# Design review: a nanobody against a DUF3024 family protein

The target is a DUF3024 family protein from Actinomycetota, and the sequence used here may be a single domain of it.

Target sequence: MQVERRIDLDNLDLDQAALLVDQRRRRWSAAGITVARITWMDAHDGWPRPLYENRRLVRRPMSLGLELDGTGGSAWIVLYAGGWADVDLMVGDADPVAEYVEPATVAEFGPLLDRVSDRL

The binder is a nanobody (VHH) with this starting sequence: QVQLQESGGGLVQPGGSLRLSCAASGFTISDYFMSWVRQAPGEGREWVSSISGNSGKTFYAKSVKGRFTIARDNVKNTLYLLMDSLKSDDTAVYYCAKSQGFKPSELDSWGQGTQVTVSS

Here is the predicted structure of the unmutated complex.
């Protein structure tokens, strides 16, 4: 009642975003970076929404979550179908960093992955 | 439903040690990113240490690394902070906190805190 629905589930194709992750796995592995976890949320679930690791259990993805573990630290990235992403970094002895970005297209998720992984 | 209860604080001399405990109920601590955060009088909250949910990777603020140890006991559903070589700058109320999900930045629950006072 108080909040109109604002999430455009058709804005970013999260399956295409996952392909951008897959395209980087070999390069990341050579640099000591592993994909520790990939998660999905399903727009059909009610609140609180579970995290799925098996894409086949998700009918209408609303987010793609990713944990990257590198030699120098770890990163967590959540891309929402509506066109925004949350990035958390824990690198070395530094304080945790949280960033908010708004990729306009799925293609812009690629450079985001690159910038985050370069810091690990 | 979700409850976090800190204990183990107290008055200690510089160079002393304390073990803080955080008993959790209503959720399984190993499923979440768990943190210790502290707040000195008149100051903002300062992140101290975290442990990741899946792998149990540990992270420490620069100011406490080498002196503090975060640990958990999944059977007792309890988070610990072992504090050694305490300094006056460690005086604060210490809170344990639960993330909303698998990532660090969205803390959604914490307890009432336990006071640690380091003075001669």
């Amino acid at each position: 009642m108080q909040v109109e629905r604002r999430i455009d589930l058709d804005n970013l194709d999260l399956d295409q975003a996952a392909l951008l992750v897959d395209q980087r796995r070999r390069r990341w592995s050579a640099a000591g970076i592993t994909v520790a976890r990939i998660t999905w949320m399903d727009a059909h679930d009610g609140w609180p929404r579970p995290l799925y690791e098996n894409r086949r259990l998700v009918r209408r993805p609303m987010s793609l979550g990713l944990e990257l573990d590198g030699t120098g630290g770890s990163a967590w990235i959540v891309l929402y179908a509506g066109g925004w992403a949350d990035v958390d970094l824990m690198v070395g002895d530094a304080d945790p960093v949280a960033e908010y970005v708004e990729p306009a297209t799925v293609a812009e998720f690629g450079p985001l992955l690159d910038r985050v992984s370069d810091r690990l | 439903q979700v409850q976090l209860q800190e204990s183990g604080g107290g008055l200690v001399q510089p160079g002393g040690s304390l073990r803080l405990s955080c008993a959790a109920s209503g959720f399984t601590i190993s499923d979440y990113f768990m943190s210790w955060v502290r707040q000195a009088p008149g100051e903002g909250r300062e992140w101290v240490s975290s442990i990741s949910g899946n792998s149990g990777k540990t992270f420490y603020a620069k100011s406490v690394k080498g002196r503090f140890t975060i640990a958990r006991d999944n059977v007792k559903n309890t988070l610990y902070l072992l504090m050694d070589s305490l300094k006056s700058d460690d005086t604060a109320v210490y809170y344990c906190a639960k993330s909303q999900g698998f990532k660090p930045s969205e803390l959604d629950s914490w307890g009432q805190g336990t006071q640690v006072t380091v003075s001669s």

The site lies mostly on the target's β-strands and partly on adjoining loops. It mixes hydrophobic residues, including Trp76, Val78 and Met90, with charged ones such as Arg37, Glu67, Asp69, Asp86 and Asp88. Numbering is sequential along each chain and follows no antibody scheme.

All structures and outcomes here are computed predictions, and none is confirmed by experiment. Each trial is compared with the parent sequence, meaning the best design up to that point.

## The binder's CDR loops

Trial 1 makes F59I in CDR2, and predicted affinity decreases. The mutation trades an aromatic ring for a smaller, branched side chain. Neither the starting design nor this variant can be placed reliably on the target, so contacts cannot explain the loss.

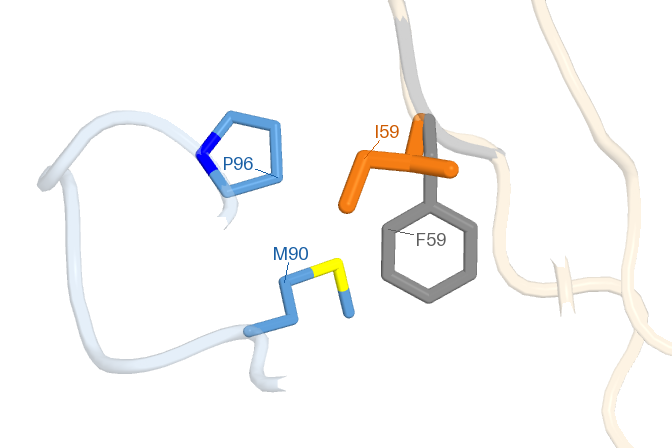
F59I near target Met90 and Pro96, with the old binder laid onto the new pose, the old side chain in gray, the new one in orange and target residues in blue. Only one of the repeated predictions is pictured each time, with dashes for its possible hydrogen bonds; the text follows the consensus of the predictions, so the two can differ.

With F102I in CDR3, trial 2 also has lower predicted affinity. Isoleucine keeps the position hydrophobic but branches next to the backbone, which may suit the loop poorly. The binding mode remains uncertain.

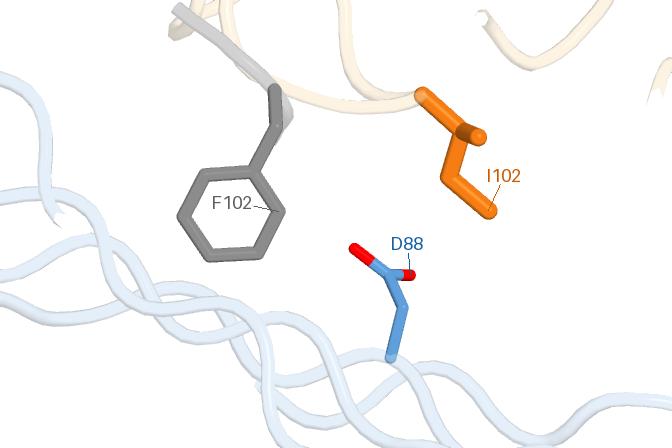
F102I near target Asp88, with the old binder superimposed on the new pose.

Trial 3 combines F33Y/F102D/S105E across CDR1 and CDR3, and predicted affinity decreases. Added carboxylates could be unwelcome at an acidic site, but there is no dependable pose to support that or to single out a mutation.

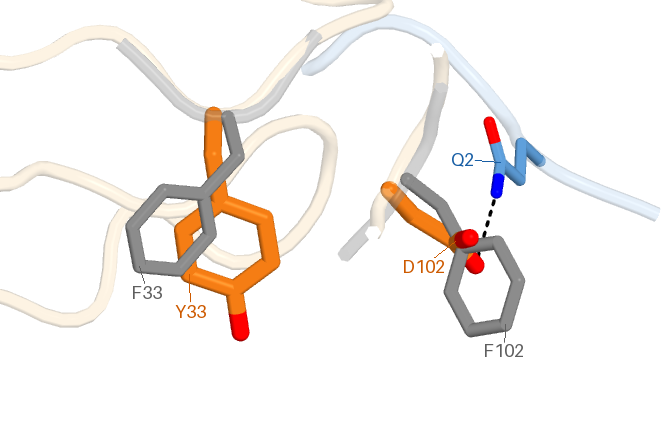
F33Y/F102D and target Gln2, with the old binder laid onto the new pose.

In trial 4, N54Y leaves predicted affinity about the same. A large aromatic side chain at this CDR2 position does not settle how the binder docks.

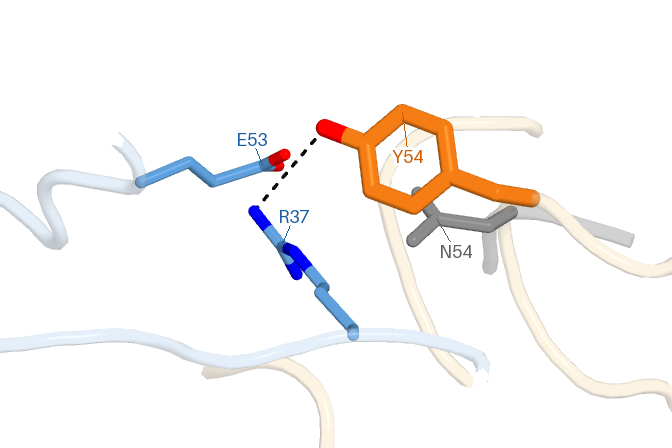
N54Y with target Arg37 and Glu53.

Trial 5 tests F102M, and predicted affinity is essentially unchanged. Flexible, unbranched methionine may stand in for phenylalanine more easily than isoleucine does, although its contacts are unresolved.

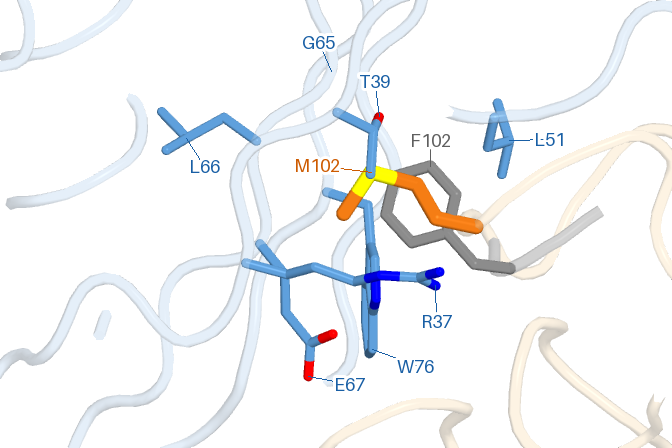
F102M among target residues including Thr39, Leu51, Leu66 and Trp76.

For K57R/F102W/P104E in trial 6, predicted affinity is lower. CDR2 swaps one positive side chain for another, while CDR3 gains bulk and a negative charge. With the docking still uncertain, the cause stays open.

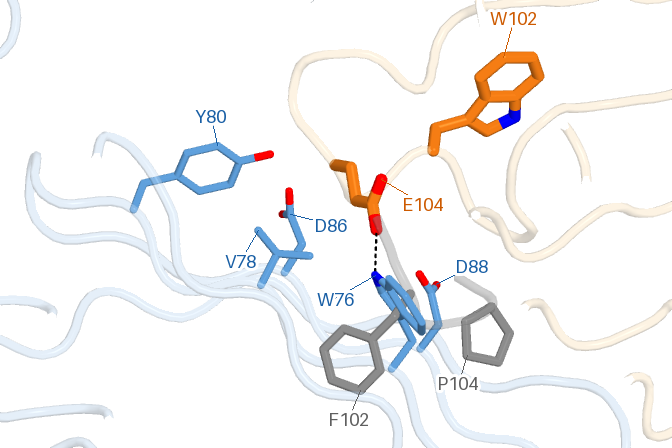
F102W/P104E near target Trp76, Tyr80, Asp86 and Asp88, with the old binder overlaid on the new pose.

Trial 7 introduces K103I/P104H, and predicted affinity decreases. CDR3 loses both a positive charge and a proline that restricts its backbone. Either could matter, and no trustworthy contacts distinguish them.

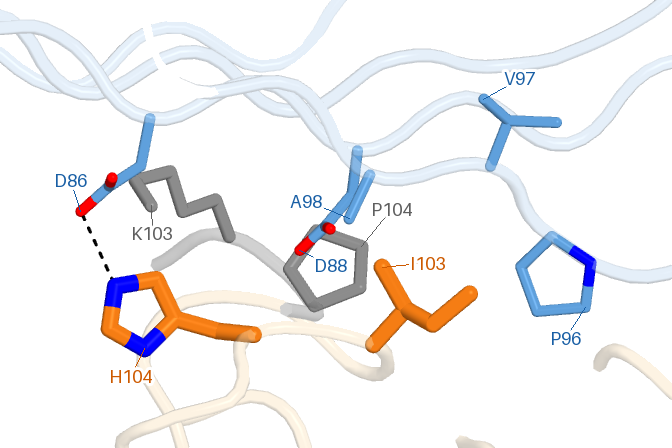
K103I/P104H near target Asp86, Asp88 and Pro96, with the old binder laid onto the new pose.

S30G, in trial 8, makes no appreciable difference to predicted affinity. Removing this small CDR1 side chain leaves the binder's placement unresolved.

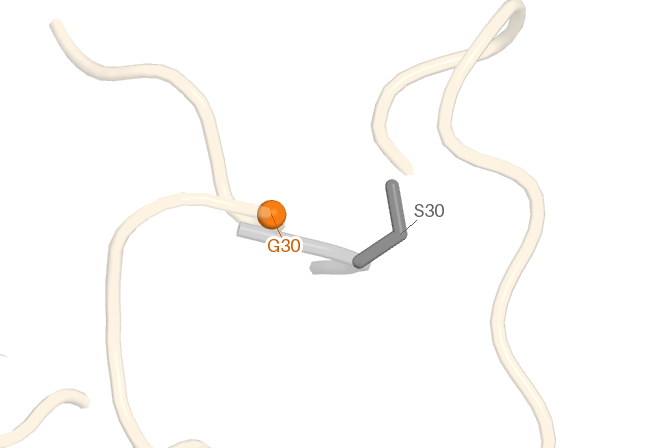
S30G, with no target residue close enough to be drawn.

Trial 9 makes P104Q alone, and predicted affinity is lower. Again there are no reliable contacts to compare. Every variant that replaces binder Pro104 fares worse, which suggests that its ring helps shape CDR3. The starting design is still the parent sequence.

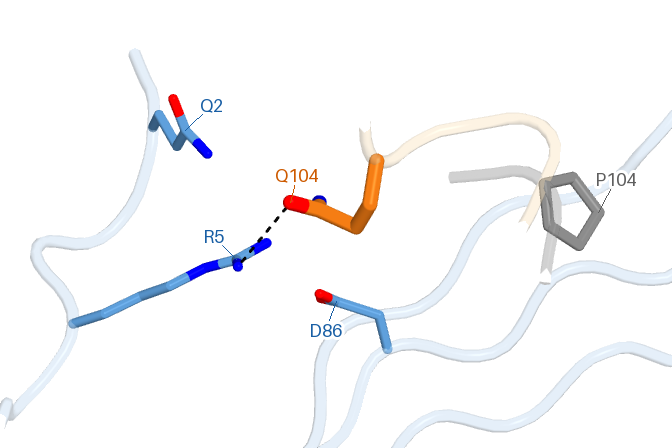
P104Q with target Gln2, Arg5 and Asp86, the old binder superimposed on the new pose.

## Binder positions 57 and 59 and the middle of CDR3

Trial 10 combines K57R/G101P/S105T, and predicted affinity increases. The binder now adopts a well-defined pose. Its Arg57 lies against target Asp69, forms a salt bridge with it, and hydrogen bonds to Ser74 and the backbone of Gly70 and Gly73. A guanidinium group suits this spot because it can pair with an acid while donating hydrogen bonds in other directions.

In CDR3, Thr105 hydrogen bonds to target Asp88 through both backbone and side chain, and rests against Asp88, Pro96 and Ala98. Binder Pro101 only grazes target Leu51, though it may stiffen the loop. No single mutation can take the credit, and K57R is also part of the unfavorable combination in trial 6. All three enter the parent sequence.

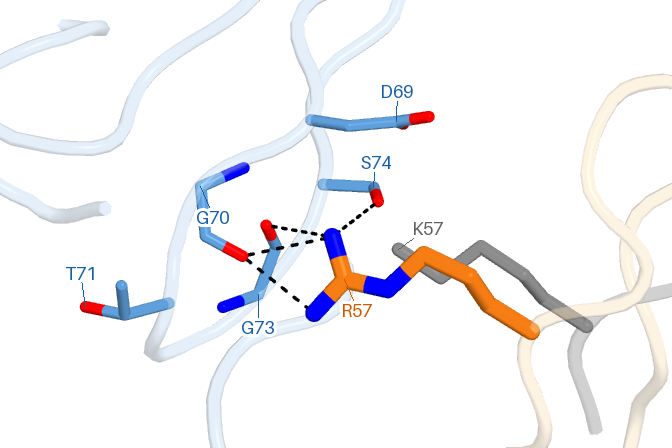
K57R with target Asp69, Gly70, Thr71, Gly73 and Ser74.

In trial 11, F59R gives far lower predicted affinity. In the parent sequence, Phe59 covers target Ser74, Trp76 and Met90, whereas the arginine variant has no reliable binding mode. A charged group is probably a poor substitute for a ring on this largely nonpolar patch, and Phe59 stays.

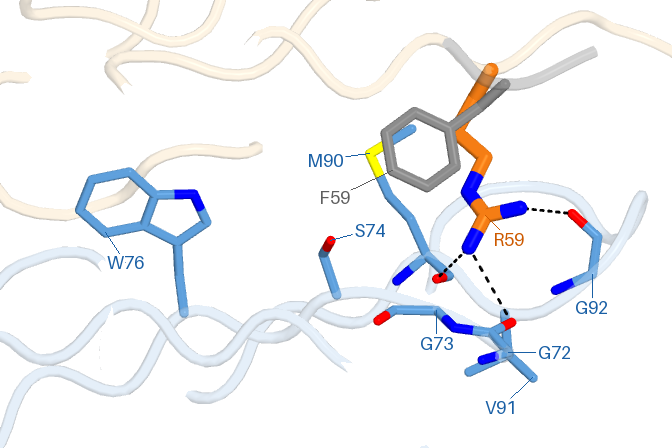
F59R among target residues including Ser74, Trp76 and Met90.

Trial 12 makes F102L, and predicted affinity is higher. Binder Phe102 contacts target Arg37, Thr39, Leu51, Gly65, Leu66, Glu67, Trp76 and Val78. Leucine keeps only Thr39, Leu51, Gly65 and Val78, while Lys65 in the binder's framework gains contact with target Asp93.

The smaller side chain may let the whole binder seat more comfortably. Size alone is an incomplete explanation, since isoleucine is unfavorable in trial 2. Branching may account for the difference, but so may the change of parent sequence. Leu102 is carried forward.

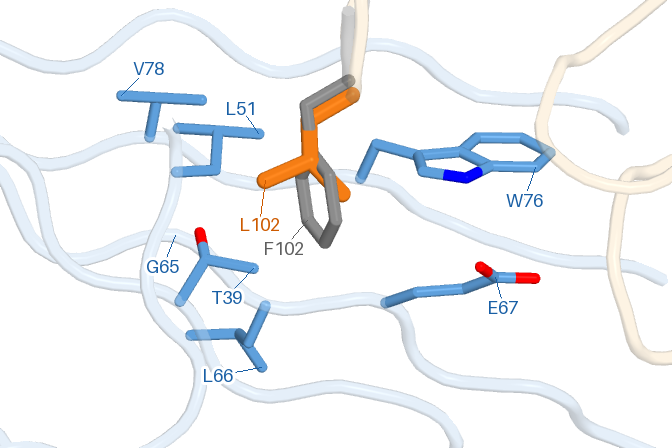
F102L among target residues including Thr39, Leu51, Gly65 and Val78.

## CDR2 beside target Ala36 and Glu67

With S55T in trial 13, predicted affinity increases. Binder Ser55 hydrogen bonds to target Asp69, whereas threonine only brushes Ala36, Glu67 and Asp69, so the direct contacts do not explain the gain.

Its neighbors do change. Binder Ser52 gains a hydrogen bond to target Glu67. Binder Arg57 gains one to the backbone of target Thr71 and settles against Gly73, giving up its packing against Asp69 and its bond to Ser74. The added methyl group may nudge CDR2 into a better position. Thr55 joins the parent sequence.

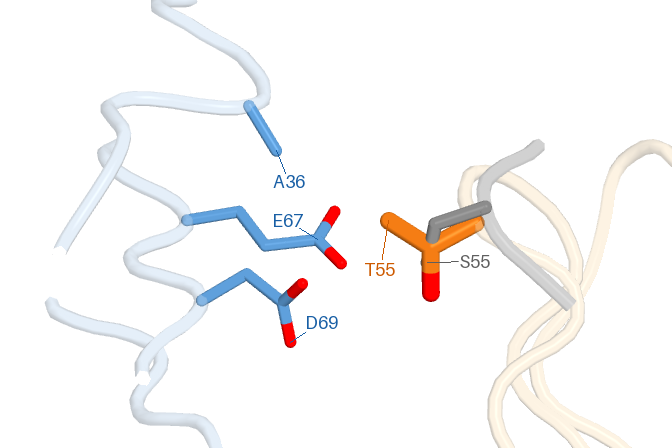
S55T with target Ala36, Glu67 and Asp69.

Trial 14 pairs S50G/N54R, and predicted affinity is higher. Binder Asn54 hydrogen bonds to target Glu67 and the Ala36 backbone. Arginine keeps only the backbone bond, but lies along target Ala36 and Arg37 and forms a salt bridge with Glu53. That reach may outweigh its closeness to the positive charge of Arg37.

At binder position 50, glycine gives up a marginal contact with target Met90. Elsewhere, binder Thr55 and Pro104 gain packing against target Asp69 and Met90, respectively, while binder Trp47 and Leu102 lose it against target Asp95 and Leu51. The two mutations are not tested separately, and both are kept.

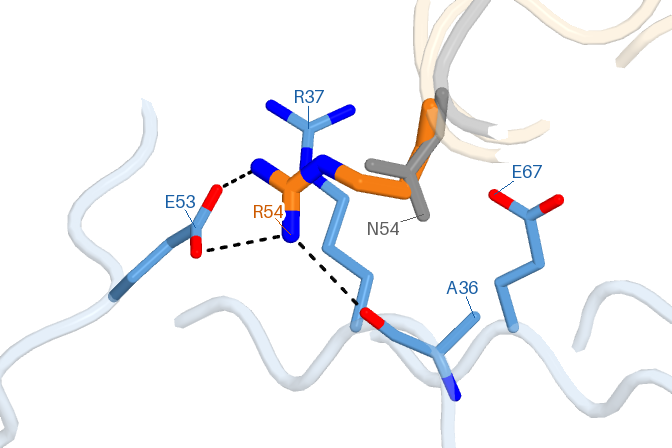
N54R with target Ala36, Arg37, Glu53 and Glu67.

## The strand surface around target Trp76

Trial 15 introduces F59M/L102M/K103Y, and predicted affinity decreases sharply. Binder Met59 retains target Trp76 and Met90 but loses Ser74. Binder Met102 keeps target Gly65 and Leu66 and exchanges Arg37 and Val78 for Thr39, Glu67 and Trp76. Binder Tyr103 preserves lysine's packing against target Val78 and Asp86 and its hydrogen bond to Tyr80, but the salt bridge to Asp86 becomes a hydrogen bond.

Binder Arg57 also loses its bond to the target Gly73 backbone, and binder Thr105 its contact with target Ala98. A like-charge approach between binder Glu106 and target Asp86 disappears, evidently without compensating. The lost salt bridge and the missing ring at position 59 are plausible causes, though neither is isolated. The parent sequence stands.

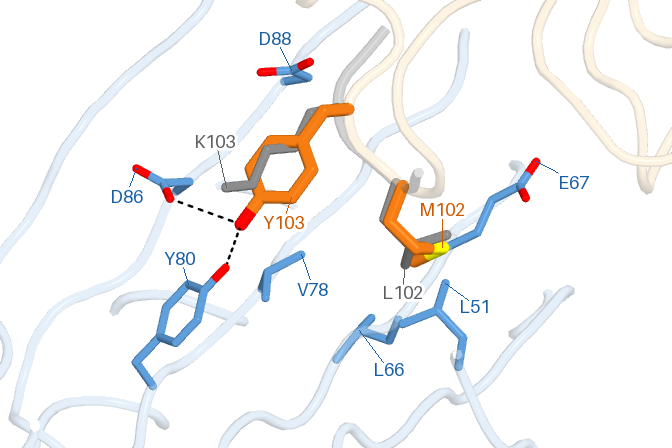
L102M/K103Y among target residues including Leu66, Glu67, Val78, Tyr80 and Asp86.

## CDR2 beside target Asp69

In trial 16, R57G lowers predicted affinity. Glycine makes no lasting contact, so the salt bridge to target Asp69, the backbone hydrogen bonds to Gly70, Thr71 and Gly73, and the packing against Gly73 all go. Binder Glu106 again loses its proximity to target Asp86 without offsetting this. The single mutation supports an anchoring role for Arg57, which is retained, although glycine may also loosen the loop.

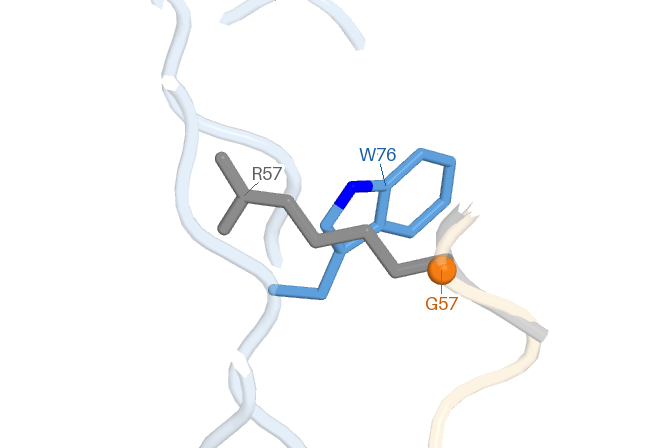
R57G and target Trp76, with the old binder overlaid on the new pose.

Trial 17 tests T55K, and predicted affinity is lower. Binder Thr55 rests against target Asp69, while lysine only skims Ala36 and Asp69 and forms no salt bridge. Binder Ser52 loses its bond to target Glu67, and binder Arg54 loses both its bond and its packing at target Ala36. Binder Arg57 and Leu102 regain contacts with target Ser74 and Leu51, respectively, but the long side chain appears to disturb more than it adds. Thr55 stays.

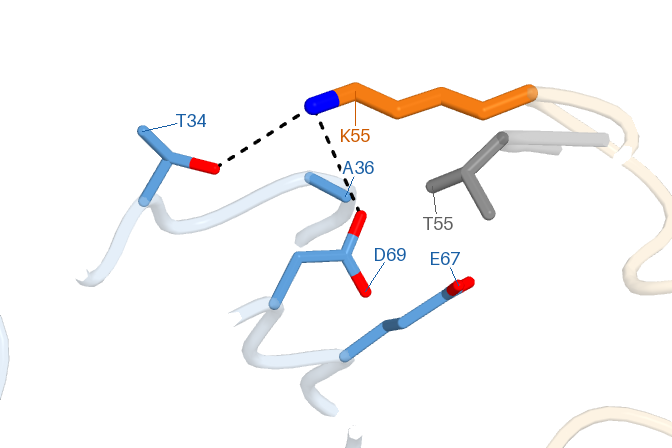
T55K with target Thr34, Ala36, Glu67 and Asp69.

## The whole interface

The best design comes from trial 14 and carries S50G/N54R/S55T/K57R/G101P/F102L/S105T. Its predicted affinity is far higher than that of the starting design, and its interface is modelled with confidence.

Final sequence: QVQLQESGGGLVQPGGSLRLSCAASGFTISDYFMSWVRQAPGEGREWVSGISGRTGRTFYAKSVKGRFTIARDNVKNTLYLLMDSLKSDDTAVYYCAKSQPLKPTELDSWGQGTQVTVSS

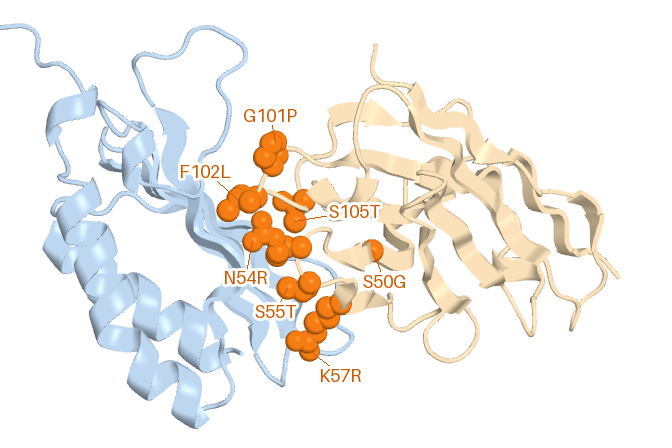
The final complex, with the target in pale blue, the binder in pale orange and the side chains that differ from the start as orange spheres.

The predictions favor a hydrophobic center bordered by polar and positive side chains. Binder Phe33, Phe59 and Pro104 cover target Trp76 and Met90, with framework Trp47 against target Met90 and Pro96. The trials support an aromatic ring at binder position 59, proline at 104 and leucine at 102, next to Pro101 against target Leu51.

Around that center, the modelled salt bridges join binder Arg54, Arg57, Lys65 and Lys103 to target Glu53, Asp69, Asp93 and Asp86, respectively. Of these, only Arg57 is tested by a single mutation. Small hydroxyl-bearing residues complete the border, with binder Ser52 at target Glu67, Thr55 at Asp69 and Thr105 at Asp88.

The predictions disfavor arginine at binder position 59, glycine at 57, lysine at 55 and, in the starting design, isoleucine at 102 or loss of Pro104. Replacing Lys103 or adding acids to CDR3 also looks unfavorable, though only on the evidence of combined mutations. Acidic as this site is, positive charge appears to raise predicted affinity only where it reaches a partner and leaves the hydrophobic center intact.